Side-chain swaps in an antibody Fv against ferrous iron transport protein A

The target was ferrous iron transport protein A from Arcobacteraceae.

Target sequence (residues cited without a prefix): MCINDLDINKEAKIVEIYCDDILKNRFHSFGIFKNEKIVVTAKSIAKKTLEIKINQSKIALRSSEASKIKVEIC

Starting Fv (heavy chain H: and light chain L:, each numbered sequentially): VH: EVQLVESGGGLVQPGGSLRLSCAASGFTLSDFTMHWVRQAPGKGLEWVASILSPFDMTYYADSVKGRFTISADTSKNTAYLQMNSLRAEDTAVYYCARTGDDDDPYSFLRVEYWGQGTLVTVSS VL: DIQMTQSPSSLSASVGDRVTITCRASQSILGLVAWYQQKPGKAPKLLIYSTTTLQSGVPSRFSGSRSGTDFTLTISSLQPEDFATYYCQQADLNGMELTFGQGTKVEIK

Structure prediction before any mutation:
């Protein structure tokens, strides 16, 4: 499943990131890596934007970015 | 059709206050980053403030920090810029702007839609 | 903080000329720059995003490129409607803080 499918405040572990190198570098700059714990803390009304918590930081991702991050529920 | 309509510009004395509005239609404002960008007469574009409203994420240019407040009312699909302690150098056309559509993962890095602008003149 | 320095500040050209505008970033965050066209009394219009991608409806005579921290907008054969001011722009990592170049005015020779 991708992080777009998570219920709000459900903790998950990142298992794969399938994207080009530019987007991968953006994710890595936020600390978004394989095996990290991630939580979706909010979604916009149309679910086009997600608020993510990782390593004590809150980050906004577009739905199209977030779909590249595959997770497993812990 | 995406539209952004700014209003609230006008003539104001130094030290005064003014509130700008950006009425959005054709999209849900809370799904996108909204920017205010200004342009002084005969000058270039200067970013002023940004909001991603459902997450209460707000950012300001150093030149306006502590004087300007960006906000949004999602029930009215409208963004606002409250401008206090106005100075002559705040004289500009103020544009409301929206980031790109969610069909591209980099849409947040650019402005795709601009309003017509509203003129603020700060003069004695 | 990021600074975007455009050159030249202005240029004069004739219809049919090849025009090149350069924007130097003090720091390239993702290597992604947008270019805007602005005509007097009008809002800016997005021409190119992600350094090289043309926005829908923009003529193919416009192109963008990058070399290191230098970003270039090229108009291969200038048309009468291309006389305008052009701005480059970069965003911070979150897309919340925008930095514009100072602009390049393209005028009729």
């Amino acid at each position: 499943m991708c992080i777009n499918d998570l219920d709000i405040n459900k903790e998950a572990k990142i298992v794969e990131i399938y994207c080009d190198d530019i987007l991968k570098n953006r994710f890595h700059s936020f600390g978004i890596f394989k095996n990290e714990k991630i939580v979706v803390t909010a979604k916009s009304i149309a679910k086009k934007t997600l608020e993510i918590k990782i390593n004590q930081s809150k980050i906004a991702l577009r739905s199209s970015e977030a779909s590249k991050i595959k997770v497993e529920i812990c | 059709e995406v539209q952004l309509v700014e209003s609230g510009g006008g003539l104001v004395q130094p030290g005064g206050s003014l509130r700008l509005s950006c009425a959005a239609s054709g999209f849900t404002l809370s799904d996108f980053t909204m920017h205010w960008v200004r342009q002084a007469p005969g000058k270039g574009l200067e970013w002023v403030a940004s909001i991603l409203s459902p997450f209460d994420m707000t950012y300001y240019a150093d030149s306006v920090k502590g004087r300007f407040t960006i906000s949004a009312d999602t029930s009215k699909n409208t963004a606002y810029l409250q401008m206090n302690s106005l100075r002559a150098e705040d004289t500009a056309v103020y544009y409301c702007a929206r980031t790109g559509d969610d069909d591209d993962p980099y849409s947040f890095l650019r402005v795709e839609y601009w309003g017509q602008g509203t003129l603020v003149t700060v003069s004695s | 903080d990021i600074q975007m320095t455009q050159s030249p500040s202005s240029l004069s050209a004739s219809v049919g000329d090849r025009v090149t505008i350069t924007c130097r970033a003090s720091q390239s965050i993702l290597g992604l720059v947008a270019w805007y066209q602005q005509k007097p009394g009008k809002a800016p219009k997005l021409l190119i995003y992600s350094t090289t991608t043309l926005q829908s409806g923009v003529p193919s005579r416009f192109s963008g490129s990058r070399s290191g921290t230098d970003f270039t907008l090229t108009i291969s054969s200038l048309q009468p409607e291309d006389f305008a001011t052009y701005y480059c722009q970069q965003a911070d990592l979150n897309g919340m803080e925008l930095t514009f170049g100072q602009g390049t005015k393209v005028e009729i020779k």

All structures and effects described here were computed by modelling the complex, not measured.

Trial 1. The swap L:N94T left predicted binding unchanged. The asparagine had rested against F30, whereas threonine only grazed R26 and F30. That packing apparently mattered little, and the starting design remained the template for the next swap.

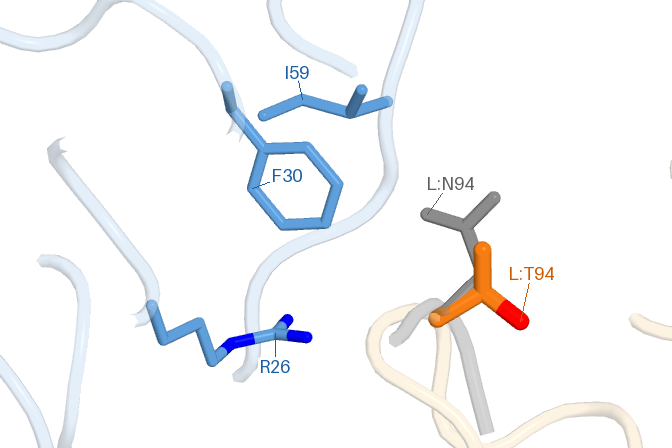
L:N94T beside R26, F30 and I59, with the old side chain gray, the new one orange and target residues blue. Each close-up shows one of several predicted models, with close polar atoms joined by dashes; some don't hold up in repeat predictions, and the text doesn't count them.

Trial 2. With H:D31E, predicted binding was improved. In CDR-H1, aspartate had hydrogen-bonded to S44 and the backbone of A46 in a target loop. Glutamate kept those bonds and also reached the backbone of I45 and K48. Its extra methylene probably placed the carboxylate better among the loop's amide groups. This variant became the template.

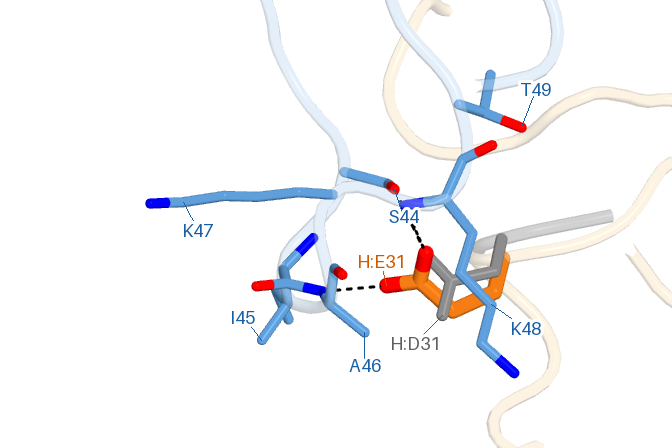
H:D31E with target residues S44 through T49.

Trial 3. L:N94T was repeated on the new template, and predicted binding was unchanged. Both side chains merely brushed R26 and F30, suggesting a peripheral position. Packing of L:L30 against R26 and L:L93 against F30 was lost without evident cost. The swap was not kept.

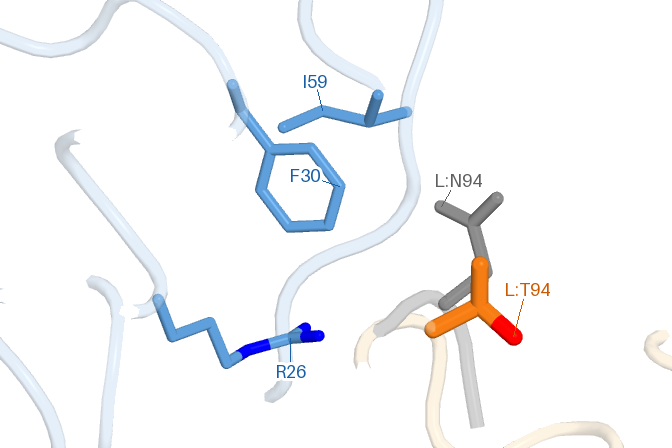
L:N94T near R26, F30 and I59.

Trial 4. H:F32Y made no appreciable difference to predicted binding. Either ring lay at the fringe of K48 and R62, and the added hydroxyl found no target partner. Neighboring H:E31 lost its backbone hydrogen bond to T49. The template retained phenylalanine.

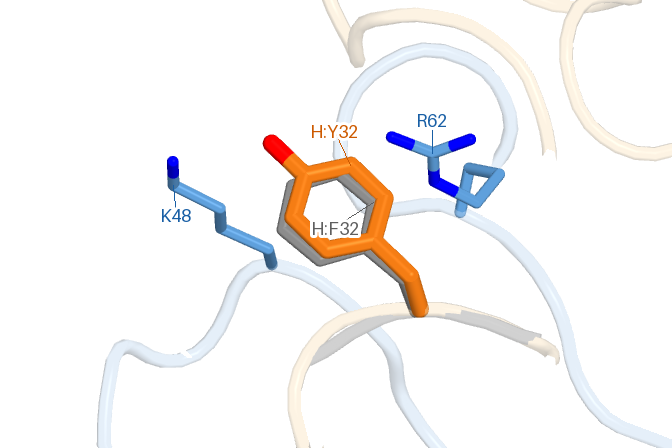
H:F32Y beside K48 and R62.

Trial 5. H:E31L greatly reduced predicted binding. Leucine has no side-chain group that could replace glutamate's hydrogen bonds to S44 and the loop backbone, a likely cause of the loss. The variant could not be placed reliably on the target, so its contacts were unknown, and it was set aside.

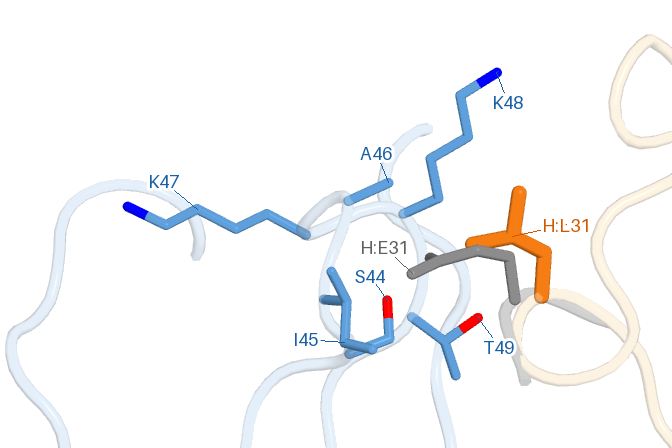
H:E31L with the target loop from S44 to T49.

Trial 6. When H:F55M and H:P105L were combined, predicted binding was sharply reduced. In the template, H:F55 of CDR-H2 covered strand residues A42, K43, T49, L50, E51 and A60, while H:P105 of CDR-H3 met L23 and E65. Losing either the flat ring or proline's rigidity could have been costly, but no dependable structure emerged and the effects could not be separated. Neither swap was kept.

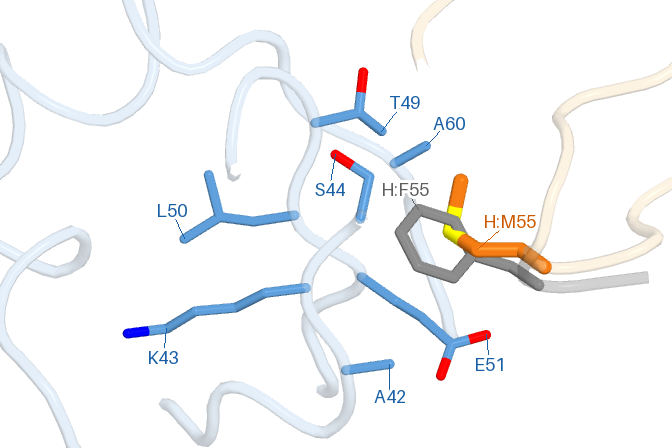
H:F55M overlaid on the earlier design's pose, with A42, K43, T49, E51 and A60.

Trial 7. H:L109F greatly improved predicted binding. Leucine at this CDR-H3 position had made no consistent contact with the target, but phenylalanine lay against the helix residue R26. Meanwhile, H:F108 left R26 and gained packing against strand residues A60 and L61. Aromatic rings pair well with arginine, and the benefit plausibly came from one ring covering R26 while its neighbor settled onto the strand. The swap entered the template.

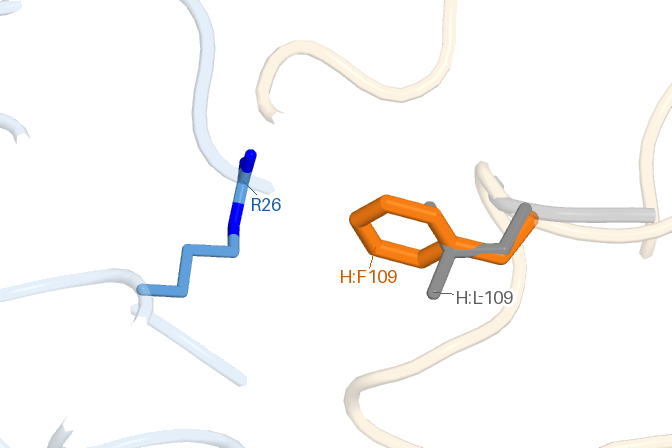
H:L109F beside R26.

Trial 8. After H:M57F, predicted binding was reduced. Methionine had touched E51, I59 and A60; phenylalanine kept I59 and A60 but exchanged E51 for K58. A flexible chain may have followed this strand surface better than a rigid ring, although the contacts alone did not establish why. Methionine stayed.

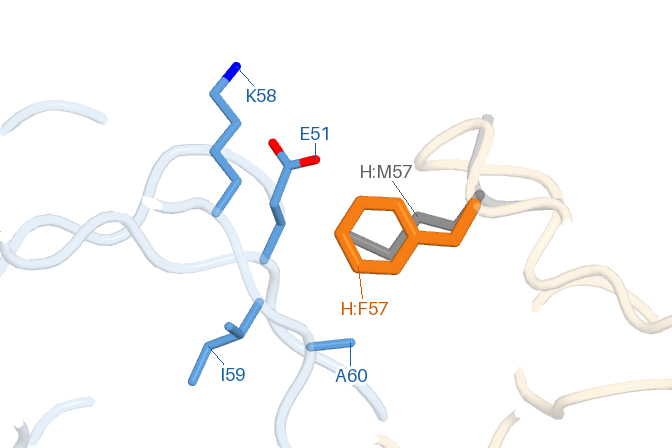
H:M57F with E51, K58, I59 and A60.

Trial 9. Pairing H:F55W with the reversion H:F109L strongly reduced predicted binding. The reversion removed the ring that had covered R26, undoing the large gain of trial 7. Tryptophan may also have been too bulky for the strand patch around T49, but its own effect was not isolated and the modelled complex was too uncertain to interpret. Both swaps were discarded.

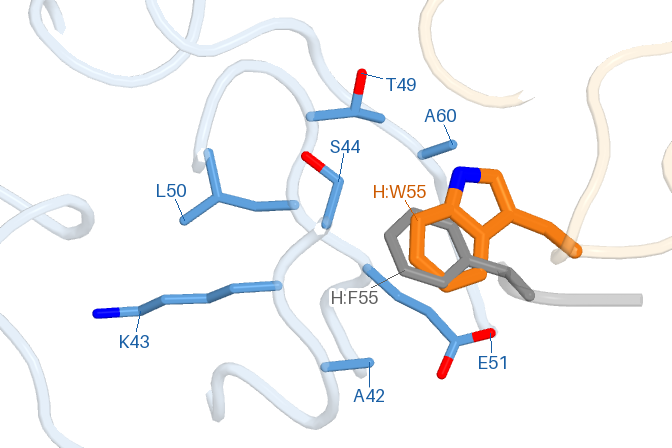
H:F55W among A42, K43, T49, E51 and A60.

Trial 10. H:F32Y, tried on the current template, left predicted binding unchanged. This time tyrosine hydrogen-bonded to K48, which phenylalanine had only skimmed, while H:M57 lost contact with E51. A bond at the edge of an interface may do little more than replace one to water. The swap was not adopted.

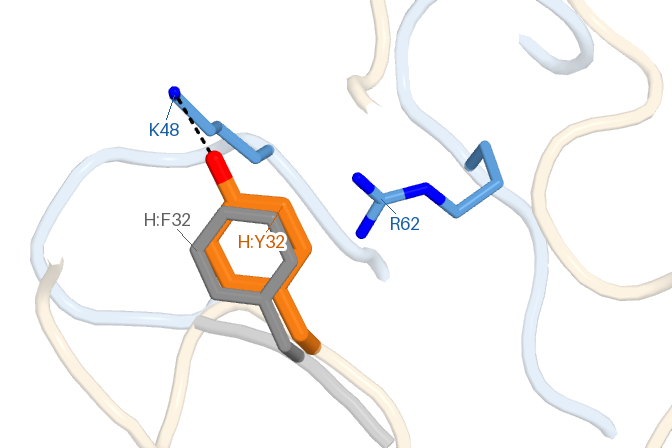
H:F32Y near K48 and R62.

Trial 11. With H:F108P, predicted binding was greatly reduced. Phenylalanine had spanned A60, L61 and R62, whereas proline reached only R62. That arginine also lost its salt bridge and packing with H:D102 and its hydrogen bond with H:S107. A new salt bridge from H:D102 to K48 did not compensate. Proline probably reshaped CDR-H3 as well as removing aromatic surface, and the template kept H:F108.

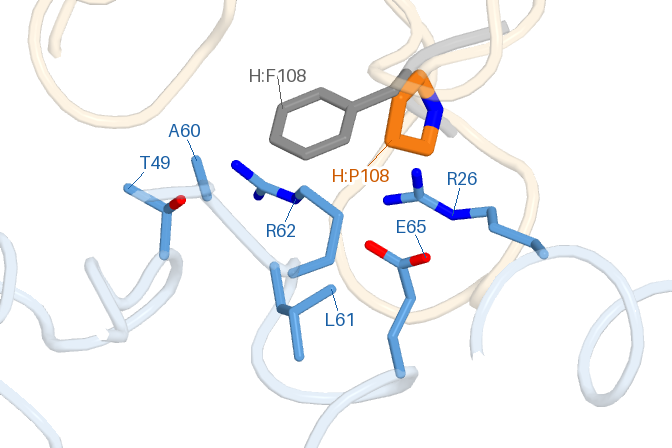
H:F108P with R26, T49, A60, L61, R62 and E65.

Trial 12. H:E31L was retested, now alongside H:F109, and predicted binding was again sharply reduced. Here the structure could be interpreted: leucine lay against I45 and K48 and kept the bond from its own backbone to R62, but the hydrogen bonds to S44 and the loop backbone were gone. The H:D102 salt bridge to R62 and the H:F108 contact with L61 also disappeared. Nonpolar packing seemed a poor substitute for the carboxylate's bonds, and glutamate stayed.

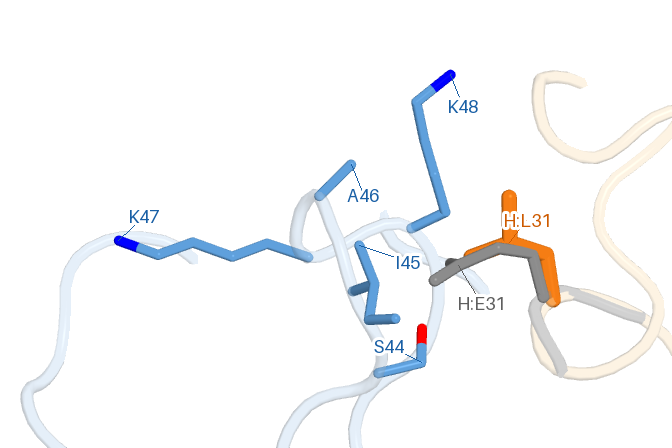
H:E31L with target residues S44 through K48.

Trial 13. H:E31D together with L:L93P reduced predicted binding. Aspartate still bonded to S44 but missed the backbone of I45, A46 and K48. Proline in CDR-L3 preserved the backbone hydrogen bond to R26 but gave up leucine's packing against S29 and F30. Trial 2 suggested that the shorter acid contributed to the loss, while proline's share remained unknown. Neither was carried forward.

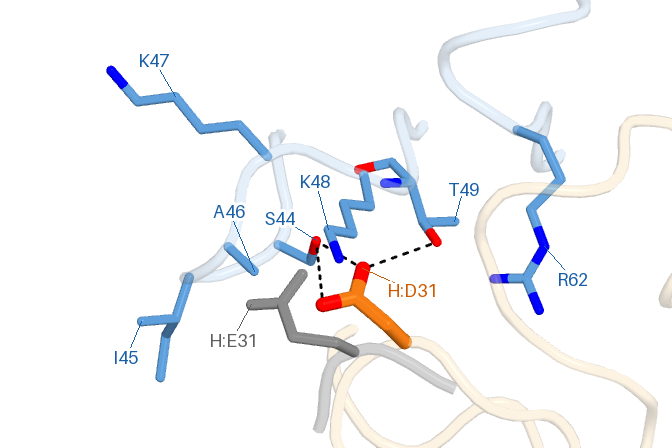
H:E31D with S44 through T49 and R62.

Trial 14. The double swap H:F32I and H:F55Y greatly reduced predicted binding, and no trustworthy arrangement of the complex was obtained. H:F32 had been marginal to K48 and R62, whereas H:F55 had been broadly engaged with the strands. A hydroxyl might have fitted that patch poorly, or branched isoleucine might have disturbed CDR-H1. The trial could not distinguish these possibilities, and the template stood.

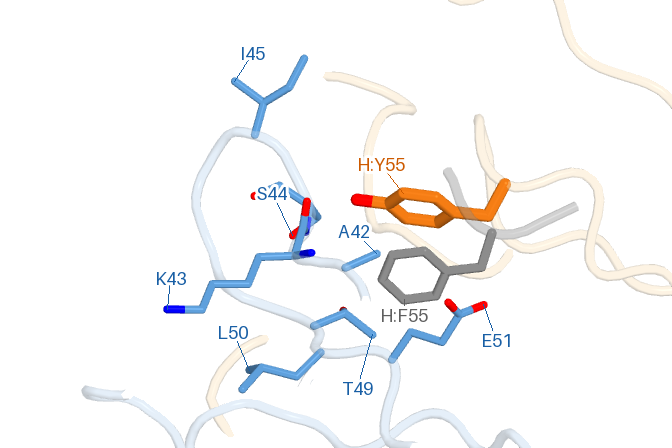
H:F55Y overlaid on the earlier design's pose, with A42 through I45 and T49 through E51.

Trial 15. With H:P54A and L:N94T together, predicted binding was improved. Alanine settled against S44, which proline had scarcely reached, and threonine contacted F30 as asparagine had. Because L:N94T alone had been neutral on earlier templates, a more relaxed CDR-H2 was a plausible explanation, but H:P54A was never tested alone. Both swaps were kept.

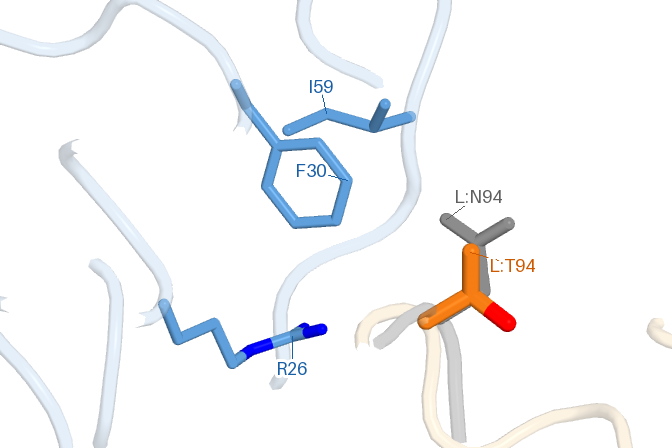
L:N94T with R26, F30 and I59.

The best design carried H:D31E, H:P54A, H:L109F and L:N94T, and its predicted binding was greatly improved over the start, with a confidently modelled interface.

Final Fv: VH: EVQLVESGGGLVQPGGSLRLSCAASGFTLSEFTMHWVRQAPGKGLEWVASILSAFDMTYYADSVKGRFTISADTSKNTAYLQMNSLRAEDTAVYYCARTGDDDDPYSFFRVEYWGQGTLVTVSS VL: DIQMTQSPSSLSASVGDRVTITCRASQSILGLVAWYQQKPGKAPKLLIYSTTTLQSGVPSRFSGSRSGTDFTLTISSLQPEDFATYYCQQADLTGMELTFGQGTKVEIK

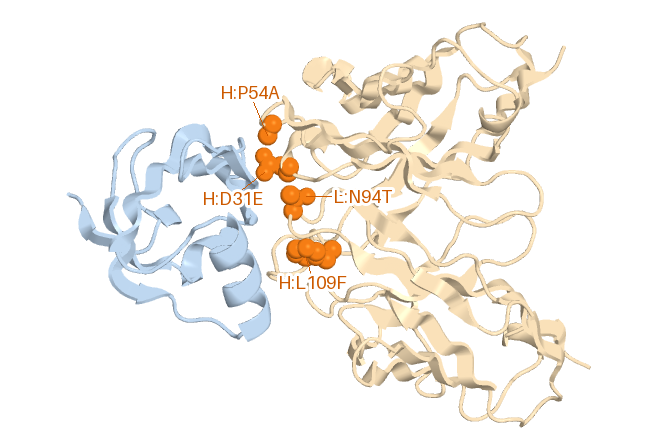
The whole final complex, with the target pale blue, the binder pale orange and side chains that differ from the start as orange spheres.

Against this target, the predictions favored glutamate at H:31, long enough to hydrogen-bond along the S44 to K48 loop, and phenylalanines at H:108 and H:109, covering A60 to R62 and R26 respectively. On the strands they favored flexible H:M57 beside H:F55, although H:F55 was replaced only in double swaps. Small H:A54 near S44 was favored in combination with L:T94. H:D102 and H:S107 supplied polar partners for R62, and H:Y106 engaged D20, I22 and L23, but none of these was varied.

Tyrosine at H:32 or threonine at L:94 made little difference alone. The predictions disfavored a shorter or nonpolar side chain at H:31, phenylalanine at H:57 and proline at H:108, as well as every pair of swaps that removed H:F55.